The target was FRUITFULLb from Mesangiospermae.

Target sequence: MGRGRVQLKRIENKINRQVTFSKRRSGLLKKAQEISVLCDAEVALIIFSTKGKLFEYSSDPCMEKILERYERCSYMERQLVTSEQSPNENWVLEHAKLKARMEVLQRNQRNFMGEDLDGLGLKELQSLEQQLDSALKQIRSRKNQVMYESISELQKKDKALQEHNNMLTKKIKEKEKELQNSVEVTPIETQPLESMNTTGSGSLQANCNEETAAQTRGGAILPSWMIRPINE

Starting minibinder sequence: HRPVEEPPPMTPRQMRILIERLDEIEARPRAMADDGDLRAAQLIVFFKDPGGRLAYAPILLLPDDPEDRAEALRQFAALR

Predicted structure:
Amino acid sequence: MGRGRVQLKRIENKINRQVTFSKRRSGLLKKAQEISVLCDAEVALIIFSTKGKLFEYSSDPCMEKILERYERCSYMERQLVTSEQSPNENWVLEHAKLKARMEVLQRNQRNFMGEDLDGLGLKELQSLEQQLDSALKQIRSRKNQVMYESISELQKKDKALQEHNNMLTKKIKEKEKELQNSVEVTPIETQPLESMNTTGSGSLQANCNEETAAQTRGGAILPSWMIRPINE
Amino acid sequence: HRPVEEPPPMTPRQMRILIERLDEIEARPRAMADDGDLRAAQLIVFFKDPGGRLAYAPILLLPDDPEDRAEALRQFAALR
């Protein structure tokens, strides 16, 4: 029964009825489209005029799929549409349920943000604390997993770089061996290259190392930063 | 029948928008129910609520007059 009587006047002017219908139809179509886009909802809208004209809108190109789904969902509540049945009563109940669910979720969200706690008793506060603790544990676990995955990826990159460096080192040794063999075959350069590869220290000197020097002193060809210990 | 692709669950913001738009639709049709131009409209909205449950909102915009309402319902039934 609402808040008293509503007396509605019918519009008898035919031109006014046509303009009102066009505005009403456009408003409904706009709202249906807004619901579909803003809420990511599947929507079907069917409009009949007093002249029996049919207007349709569907978020899915196949409106029949939406109507078929509706029929399945509503079958237990409606077996046949009769002139006596009031489909708006079902919508009034579902709309109220939807609104109540939304209000509960909004309140829960505010409580999770630490808002509107004054209305909660000790038991409700303890339940909220337990829920927040459980969620925090899962967030921390996921955060740790993400961090471990990042570390694992960096370790894979580091290993790949080390393998690449080892390969390059092998290529350098092969080129040095070829040069050494070439020198031995043609001993024009009186002395074989002296090797001073005994220094395996990781001492790093930030200097420019122009390894253009062919000056050999006791076989030292490589600068100290290029010398690595022989790995086992 | 293969399941239709499920929409993502609504955020609380999307739910608020849905309710607001449905309230606007329901209020406007009732204010204009007796203008004689709009016989009936049916709006069906399918969605997944924030809890992950499939839900729907069927809106029927019908005339207040009982005979006009019964005729509109017959017209909707004839479509199916």
């Amino acid at each position: 029964m609402g808040r008293g009587r509503v007396q509605l006047k019918r519009i008898e002017n035919k031109i006014n009825r046509q303009v009102t219908f066009s505005k009403r139809r456009s408003g409904l179509l706009k709202k249906a489209q807004e619901i579909s886009v803003l809420c990511d909802a599947e929507v079907a809208l069917i409009i009949f005029s007093t002249k029996g004209k049919l207007f349709e809108y569907s978020s899915d190109p196949c409106m029949e799929k939406i109507l078929e789904r509706y029929e399945r969902c509503s079958y237990m509540e409606r077996q046949l549409v009769t002139s006596e049945q009031s489909p708006n009563e079902n919508w009034v109940l579902e709309h109220a349920k939807l609104k109540a669910r939304m209000e509960v979720l909004q309140r829960n969200q505010r409580n999770f943000m630490g808002e509107d706690l004054d209305g909660l008793g000790l038991k409700e506060l303890q339940s909220l604390e337990q829920q927040l603790d459980s969620a925090l544990k899962q967030i921390r676990s996921r955060k740790n997993q993400v961090m471990y995955e990042s570390i694992s990826e960096l370790q894979k990159k580091d290993k790949a770089l080390q393998e690449h460096n080892n390969m390059l080192t092998k290529k350098i040794k092969e080129k040095e061996k070829e040069l050494q063999n070439s020198v031995e075959v043609t001993p024009i350069e009186t002395q074989p290259l002296e090797s001073m590869n005994t220094t395996g220290s990781g001492s790093l000197q930030a200097n420019c190392n122009e390894e253009t020097a062919a000056q050999t002193r006791g076989g030292a060809i490589l600068p100290s930063w290029m010398i690595r210990p022989i790995n086992e | 029948h293969r399941p239709v692709e499920e929409p993502p669950p609504m955020t609380p913001r999307q739910m608020r928008i849905l309710i607001e738009r449905l309230d606007e639709i329901e209020a406007r049709p009732r204010a204009m129910a007796d203008d004689g131009d709009l016989r009936a409209a049916q709006l069906i909205v399918f969605f997944k609520d924030p809890g992950g449950r499939l839900a729907y909102a069927p809106i029927l915009l019908l005339p207040d007059d009982p005979e006009d309402r019964a005729e509109a319902l017959r017209q909707f039934a004839a479509l199916r």

All structures and effects on binding were computational predictions rather than measurements.

The first mutant carried Leu62Asp, replacing a binder loop residue that rested against target Pro87. The substitution was predicted to destabilize the complex greatly and was discarded. Asp62 found no stable partner and the binder shifted, with its Met15 and Ile19 losing contacts among target Leu98, Lys99 and Met102. A carboxylate was probably a poor replacement for leucine beside the nonpolar proline ring.

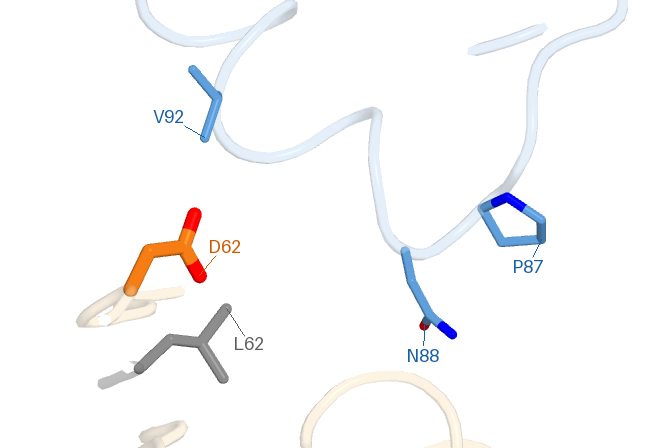
Leu62Asp with target Pro87, Asn88 and Val92, showing the old side chain in gray, the new one in orange and target residues in blue. These views use one predicted model apiece and draw its polar contacts as dashes; the text goes by what most predictions agree on, which may be fewer bonds.

Asp37Tyr was combined with Asp68Glu. In a binder loop, Asp37 touched target Phe21, formed a salt bridge with Arg17 and shared a backbone hydrogen bond with Thr50; binder Asp68, in the second helix, had no lasting contact. Predicted binding was essentially unchanged, and the starting design was retained. Tyr37 exchanged the salt bridge for packing against target Thr20, possibly an even trade, while Glu68 remained unengaged.

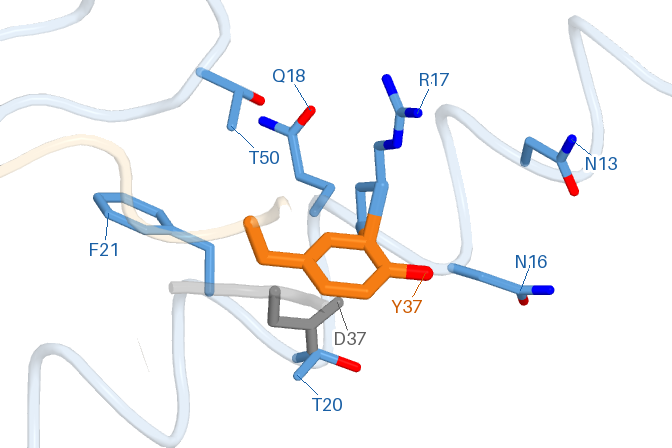
Asp37Tyr with target Arg17, Thr20, Phe21 and Thr50.

Asp35Glu lengthened a residue of the binder's first helix that only grazed target Arg17 and Arg24. It had no appreciable predicted effect and was not kept. Glu35 lay just within reach of target Thr20 and Phe21, so either acid seemed too peripheral to matter much.

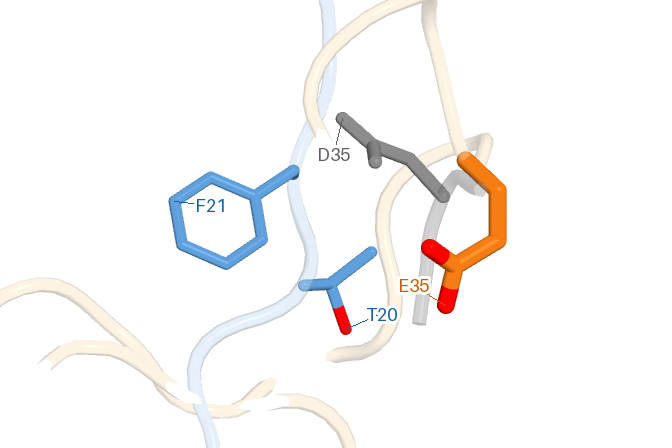
Asp35Glu near target Thr20 and Phe21, with the old binder superimposed on the new pose.

Met15Arg and Leu60Ala altered a first-helix residue lying against target Leu98 and Met102 and a second-strand residue touching target Pro87. The pair was predicted to impair binding and was rejected. Neither new side chain held a contact, and in the shifted complex binder Leu18 and Ile19 also lost packing. Reduced hydrophobic contact was a likely cause, although it could not be assigned to either substitution alone.

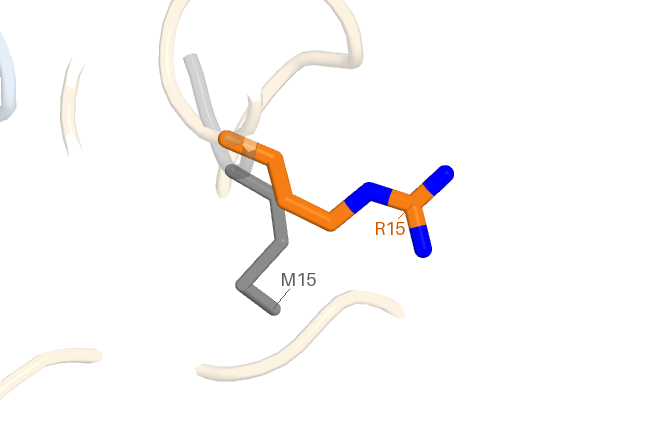
Met15Arg, with the old binder superimposed on the new pose and no target residue near enough to be drawn.

Ile19Val shortened a first-helix side chain that met target Leu98, Lys99 and Met102. The predicted stability of the complex stayed about the same, and isoleucine was kept. The binder moved and Val19 made no persistent contact, suggesting that the packing at this position was dispensable.

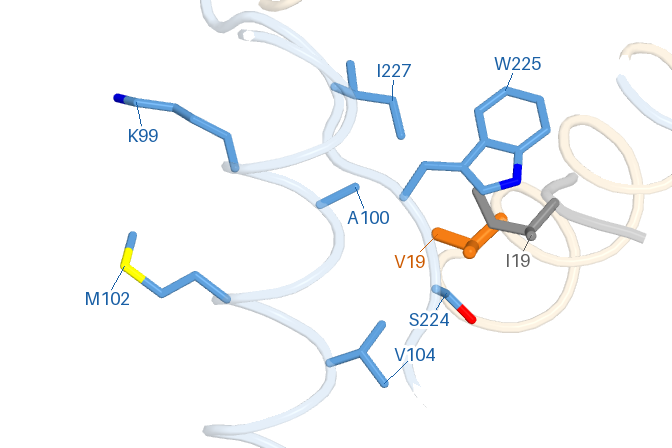
Ile19Val with target Lys99, Met102 and Trp225.

Asp37Glu added a methylene group to the binder loop residue that contacted target Arg17, Phe21 and Thr50. Predicted binding was improved, making this the best design so far. Glu37 preserved the packing and backbone hydrogen bond but formed its salt bridge with target Arg24, and binder Glu26 and Leu61 gained contacts with target His95 and Trp91, respectively. Since tyrosine had brought no gain here, the benefit probably came from combining negative charge with longer reach.

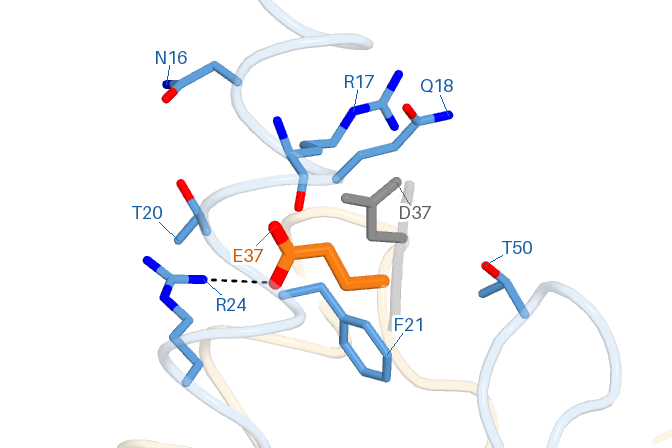
Asp37Glu with target Arg17, Phe21, Arg24 and Thr50.

Pro7Arg and Arg39Phe were introduced on the Glu37 background. Pro7, in the binder's N-terminal loop, had only brushed target Asp40, while first-strand Arg39 packed against and hydrogen-bonded to target Phe48 and Thr50. This mutant was predicted to stabilize the complex, and both substitutions were carried forward. Arg7 formed a salt bridge with target Asp40 and hydrogen bonds to the backbone of Asp40 and Ala41. As the binder repositioned, Phe39 settled against target Phe21, Arg24, Leu28 and Ile47, and binder Glu5 paired with target Arg69. The new charge pairs, the aromatic packing or both could have accounted for the gain.

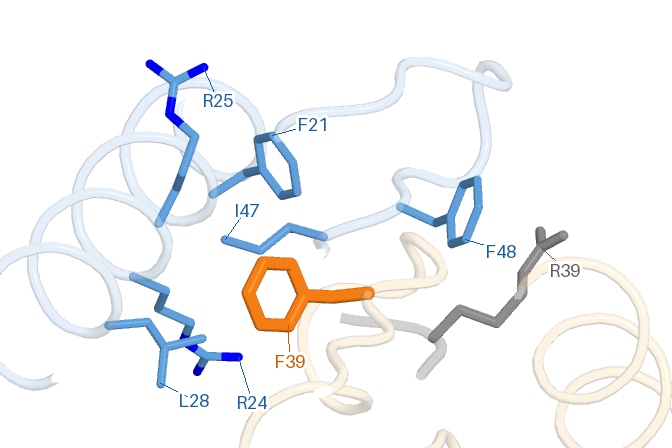
Arg39Phe with target Phe21, Arg24, Leu28 and Ile47, with the old binder superimposed on the new pose.

The next mutant combined Gln42Leu and Pro58Glu. Gln42, in the binder's first strand, paired through its backbone with target Ile46, and Pro58, in the second, lay against target Tyr70. Predicted binding was comparable to that of the best design so far, and the pair was set aside. Leu42 retained the backbone bond and reached Tyr70, while Glu58 added a hydrogen bond to the same tyrosine. These additions may have been offset elsewhere, as binder Asp35 lost a backbone hydrogen bond to target Arg17.

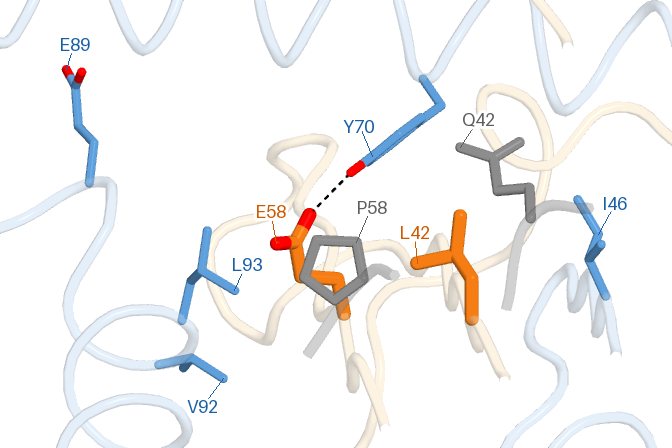
Pro58Glu and Gln42Leu with target Ile46 and Tyr70.

Gln14Asn accompanied Ile44Gln. In the first helix, Gln14 hydrogen-bonded to the backbone of target Leu38 and touched Cys39; in the first strand, Ile44 paired with the backbone of target Ala44 and leaned on Tyr70. Predicted binding was reduced, so neither substitution was retained. Both new residues kept their predecessors' partners, and the contacts therefore did not explain the loss. One possibility was that a polar amide suited the surface beside Tyr70 less well than isoleucine.

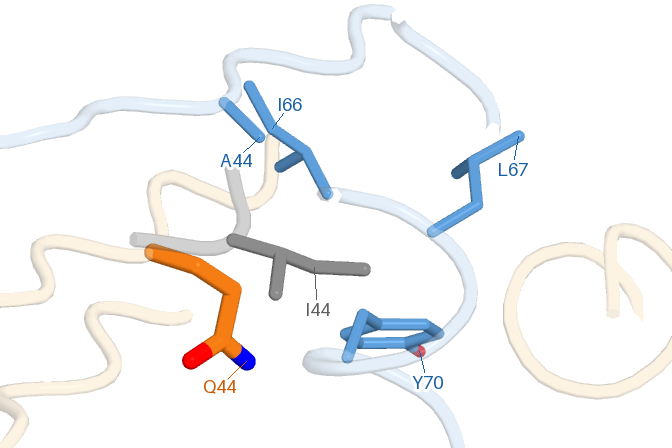
Ile44Gln with target Ala44, Ile66, Leu67 and Tyr70.

Phe39Arg restored the original first-strand residue in place of the ring lying among target Phe21, Arg24, Leu28 and Ile47, while Pro58Thr replaced the proline beside target Tyr70. The mutant was predicted neither to improve nor to impair binding and was not adopted. Arg39 recovered the backbone bond to target Phe48 and contact with Thr50, and Thr58 still touched Tyr70. This hinted that Arg7 had contributed more than Phe39 to the earlier gain, although the second substitution prevented a clean comparison.

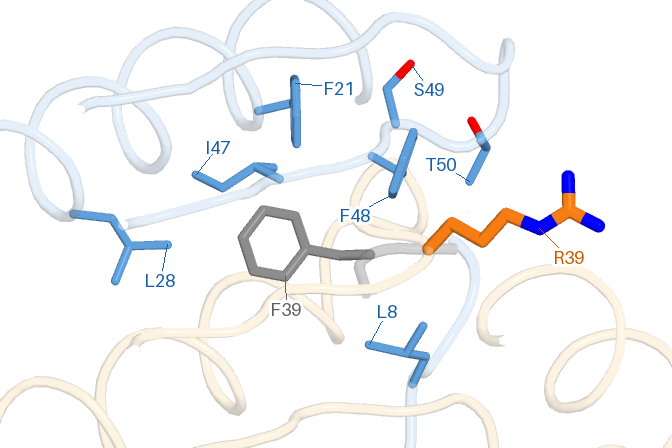
Phe39Arg with target Phe21, Leu28, Ile47, Phe48 and Thr50.

Ile44His was paired with Gly51Asn, changing the strand residue next to target Ala44 and Tyr70 and a binder loop residue with no regular partner. Together they were predicted to destabilize the complex and were dropped. His44 kept the existing contacts and added packing against Ala44, while Asn51 stayed free. The binder shifted, gaining contacts with target Glu42 but losing the salt bridge from its Arg80 to target Glu71. A polar ring may have fitted this site poorly, though the loss of glycine's flexibility could also have mattered.

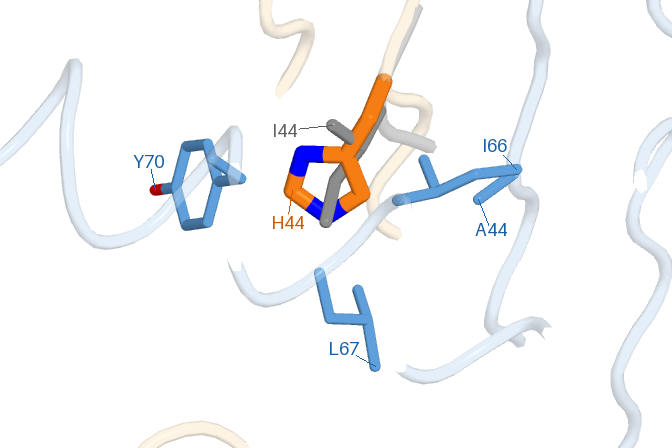
Ile44His with target Ala44, Ile66, Leu67 and Tyr70.

Ile44Tyr replaced the same isoleucine, this time alongside Gln75Trp at a second-helix position touching target Phe48. Binding was predicted to be impaired, and the best design so far stood. Tyr44 contacted target Ala44, Leu67 and Tyr70, and Trp75 covered target Phe48 and Gly52, but binder Phe46 lost its contact with target Cys73. The added bulk perhaps displaced the paired strand. Each replacement of Ile44 had thus accompanied a predicted loss, though always with a second substitution.

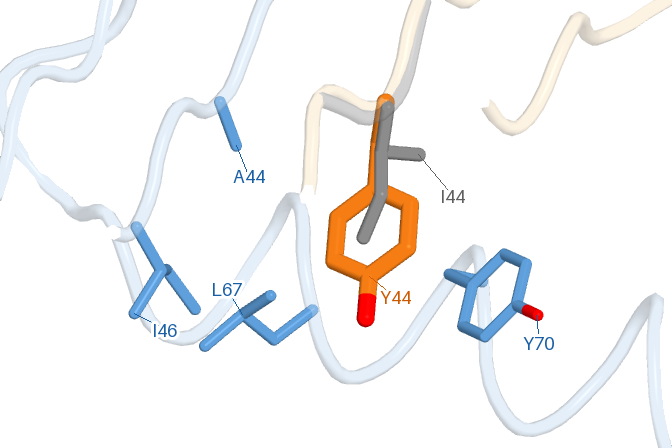
Ile44Tyr with target Ala44, Ile46, Leu67 and Tyr70, with the old binder superimposed on the new pose.

Pro12Ala and Gln42Ile changed an unengaged first-helix residue and the strand residue bonded to the backbone of target Ile46. Little difference in binding was predicted, and neither was kept. Ala12 came only marginally near target Arg107, and Ile42 maintained the backbone bond. As with leucine, the result suggested that position 42 acted mainly through its main chain.

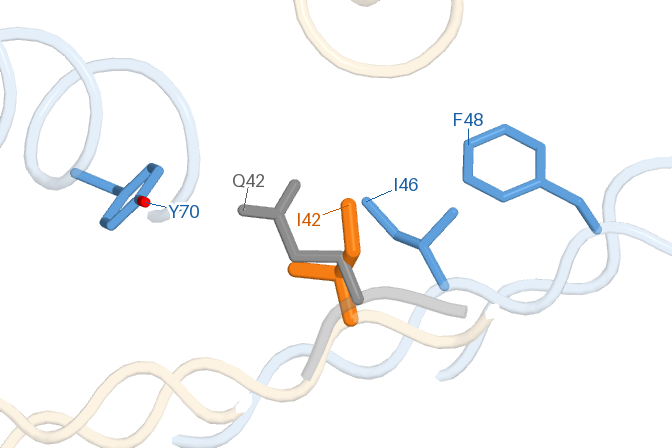
Gln42Ile with target Ile46, Phe48 and Tyr70.

Val4Pro altered a residue of the binder's N-terminal loop that rested on target Glu42. It left predicted binding much as it was, and valine remained. Pro4 touched both Glu42 and target Arg69, but this extra contact near the chain end apparently added little.

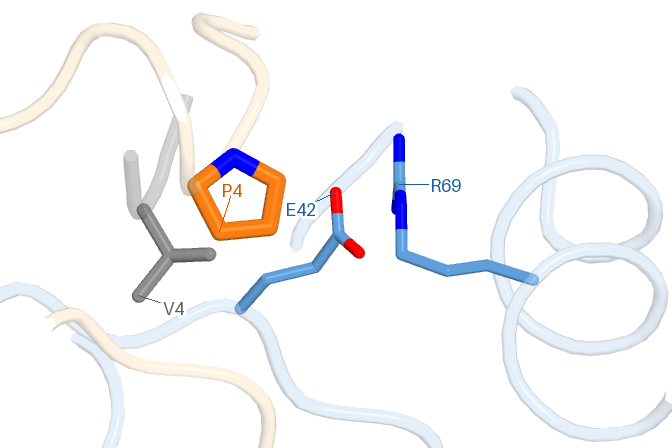
Val4Pro with target Glu42 and Arg69.

Pro3Ser and Glu26Asp affected a loop residue without a stable contact and a first-helix residue that by then formed a salt bridge with target Lys97. The complex was predicted to be about equally stable, and the mutant was not pursued. Ser3 scarcely reached target Arg69 and the shorter Asp26 lost its partner, implying that this salt bridge was of minor importance.

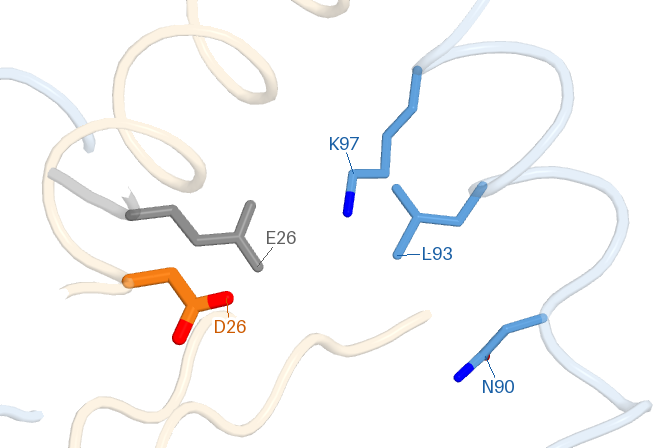
Glu26Asp with target Asn90, Leu93 and Lys97.

Arg28Ile was combined with Pro58Glu. Arg28, in the binder's first helix, held no consistent contact, whereas Pro58 lay against target Tyr70. The pair was predicted to improve binding, and both substitutions were kept. Ile28 packed against target Arg24, Leu28 and Lys31, and Glu58 hydrogen-bonded to target Tyr70 and touched Trp91. In the adjusted complex, binder Pro29 and Met32 gained contacts with target Leu28 and Phe21, respectively, and Glu37 regained its salt bridge with Arg24. Replacing a positive charge with a nonpolar side chain plausibly suited this basic stretch of target helix. Because Pro58Glu had given no gain alongside Gln42Leu, Ile28 was the likelier contributor, although neither was tested alone.

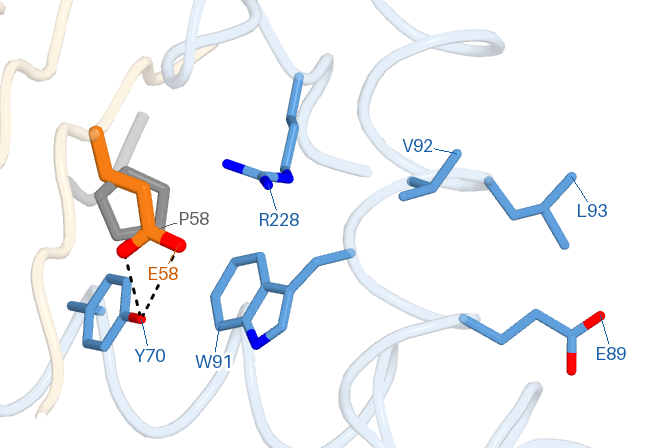
Pro58Glu with target Tyr70, Trp91 and Arg228.

This mutant was the best design overall. It carried Pro7Arg, Arg28Ile, Asp37Glu, Arg39Phe and Pro58Glu, its interface was modelled with confidence, and its predicted binding was greatly improved over the starting design.

Final minibinder sequence: HRPVEERPPMTPRQMRILIERLDEIEAIPRAMADDGELFAAQLIVFFKDPGGRLAYAEILLLPDDPEDRAEALRQFAALR

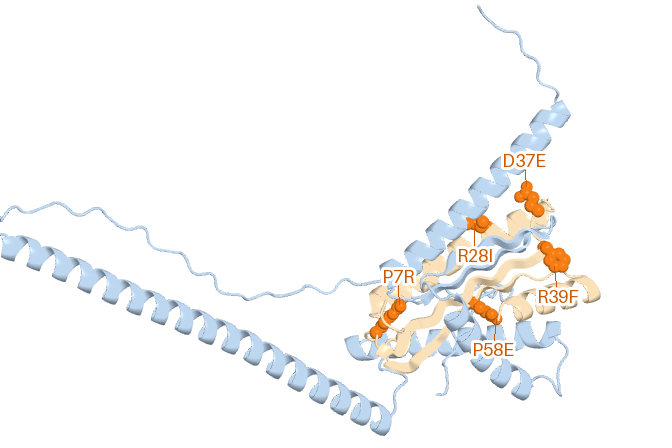
The final complex, with the target in pale blue, the binder in pale orange and the side chains that differ from the start as orange spheres.

Taken together, the predictions favored a binder whose first strand, at positions 39 to 46, paired with the target strand from Glu42 to Phe48. Isoleucine appeared to suit position 44, packing with binder Phe46 against target Tyr70, whereas positions 39 and 42 tolerated different side chains. On either side, nonpolar binder residues Ile17, Leu18 and Ile25 covered the target helix around Ile35 and Leu38, and binder Phe76 and Leu79 covered target Ile46 and Phe48. Predicted gains came with glutamate at position 37 facing target Arg24 and, as parts of double substitutions, arginine at 7 facing target Asp40, isoleucine at 28 against target Leu28 and Lys31, and a hydrogen-bonding glutamate at 58 beside Tyr70. The predictions argued most strongly against aspartate in place of Leu62 and, less certainly, against polar or aromatic residues at 44 and the joint loss of the hydrophobic side chains at 15 and 60.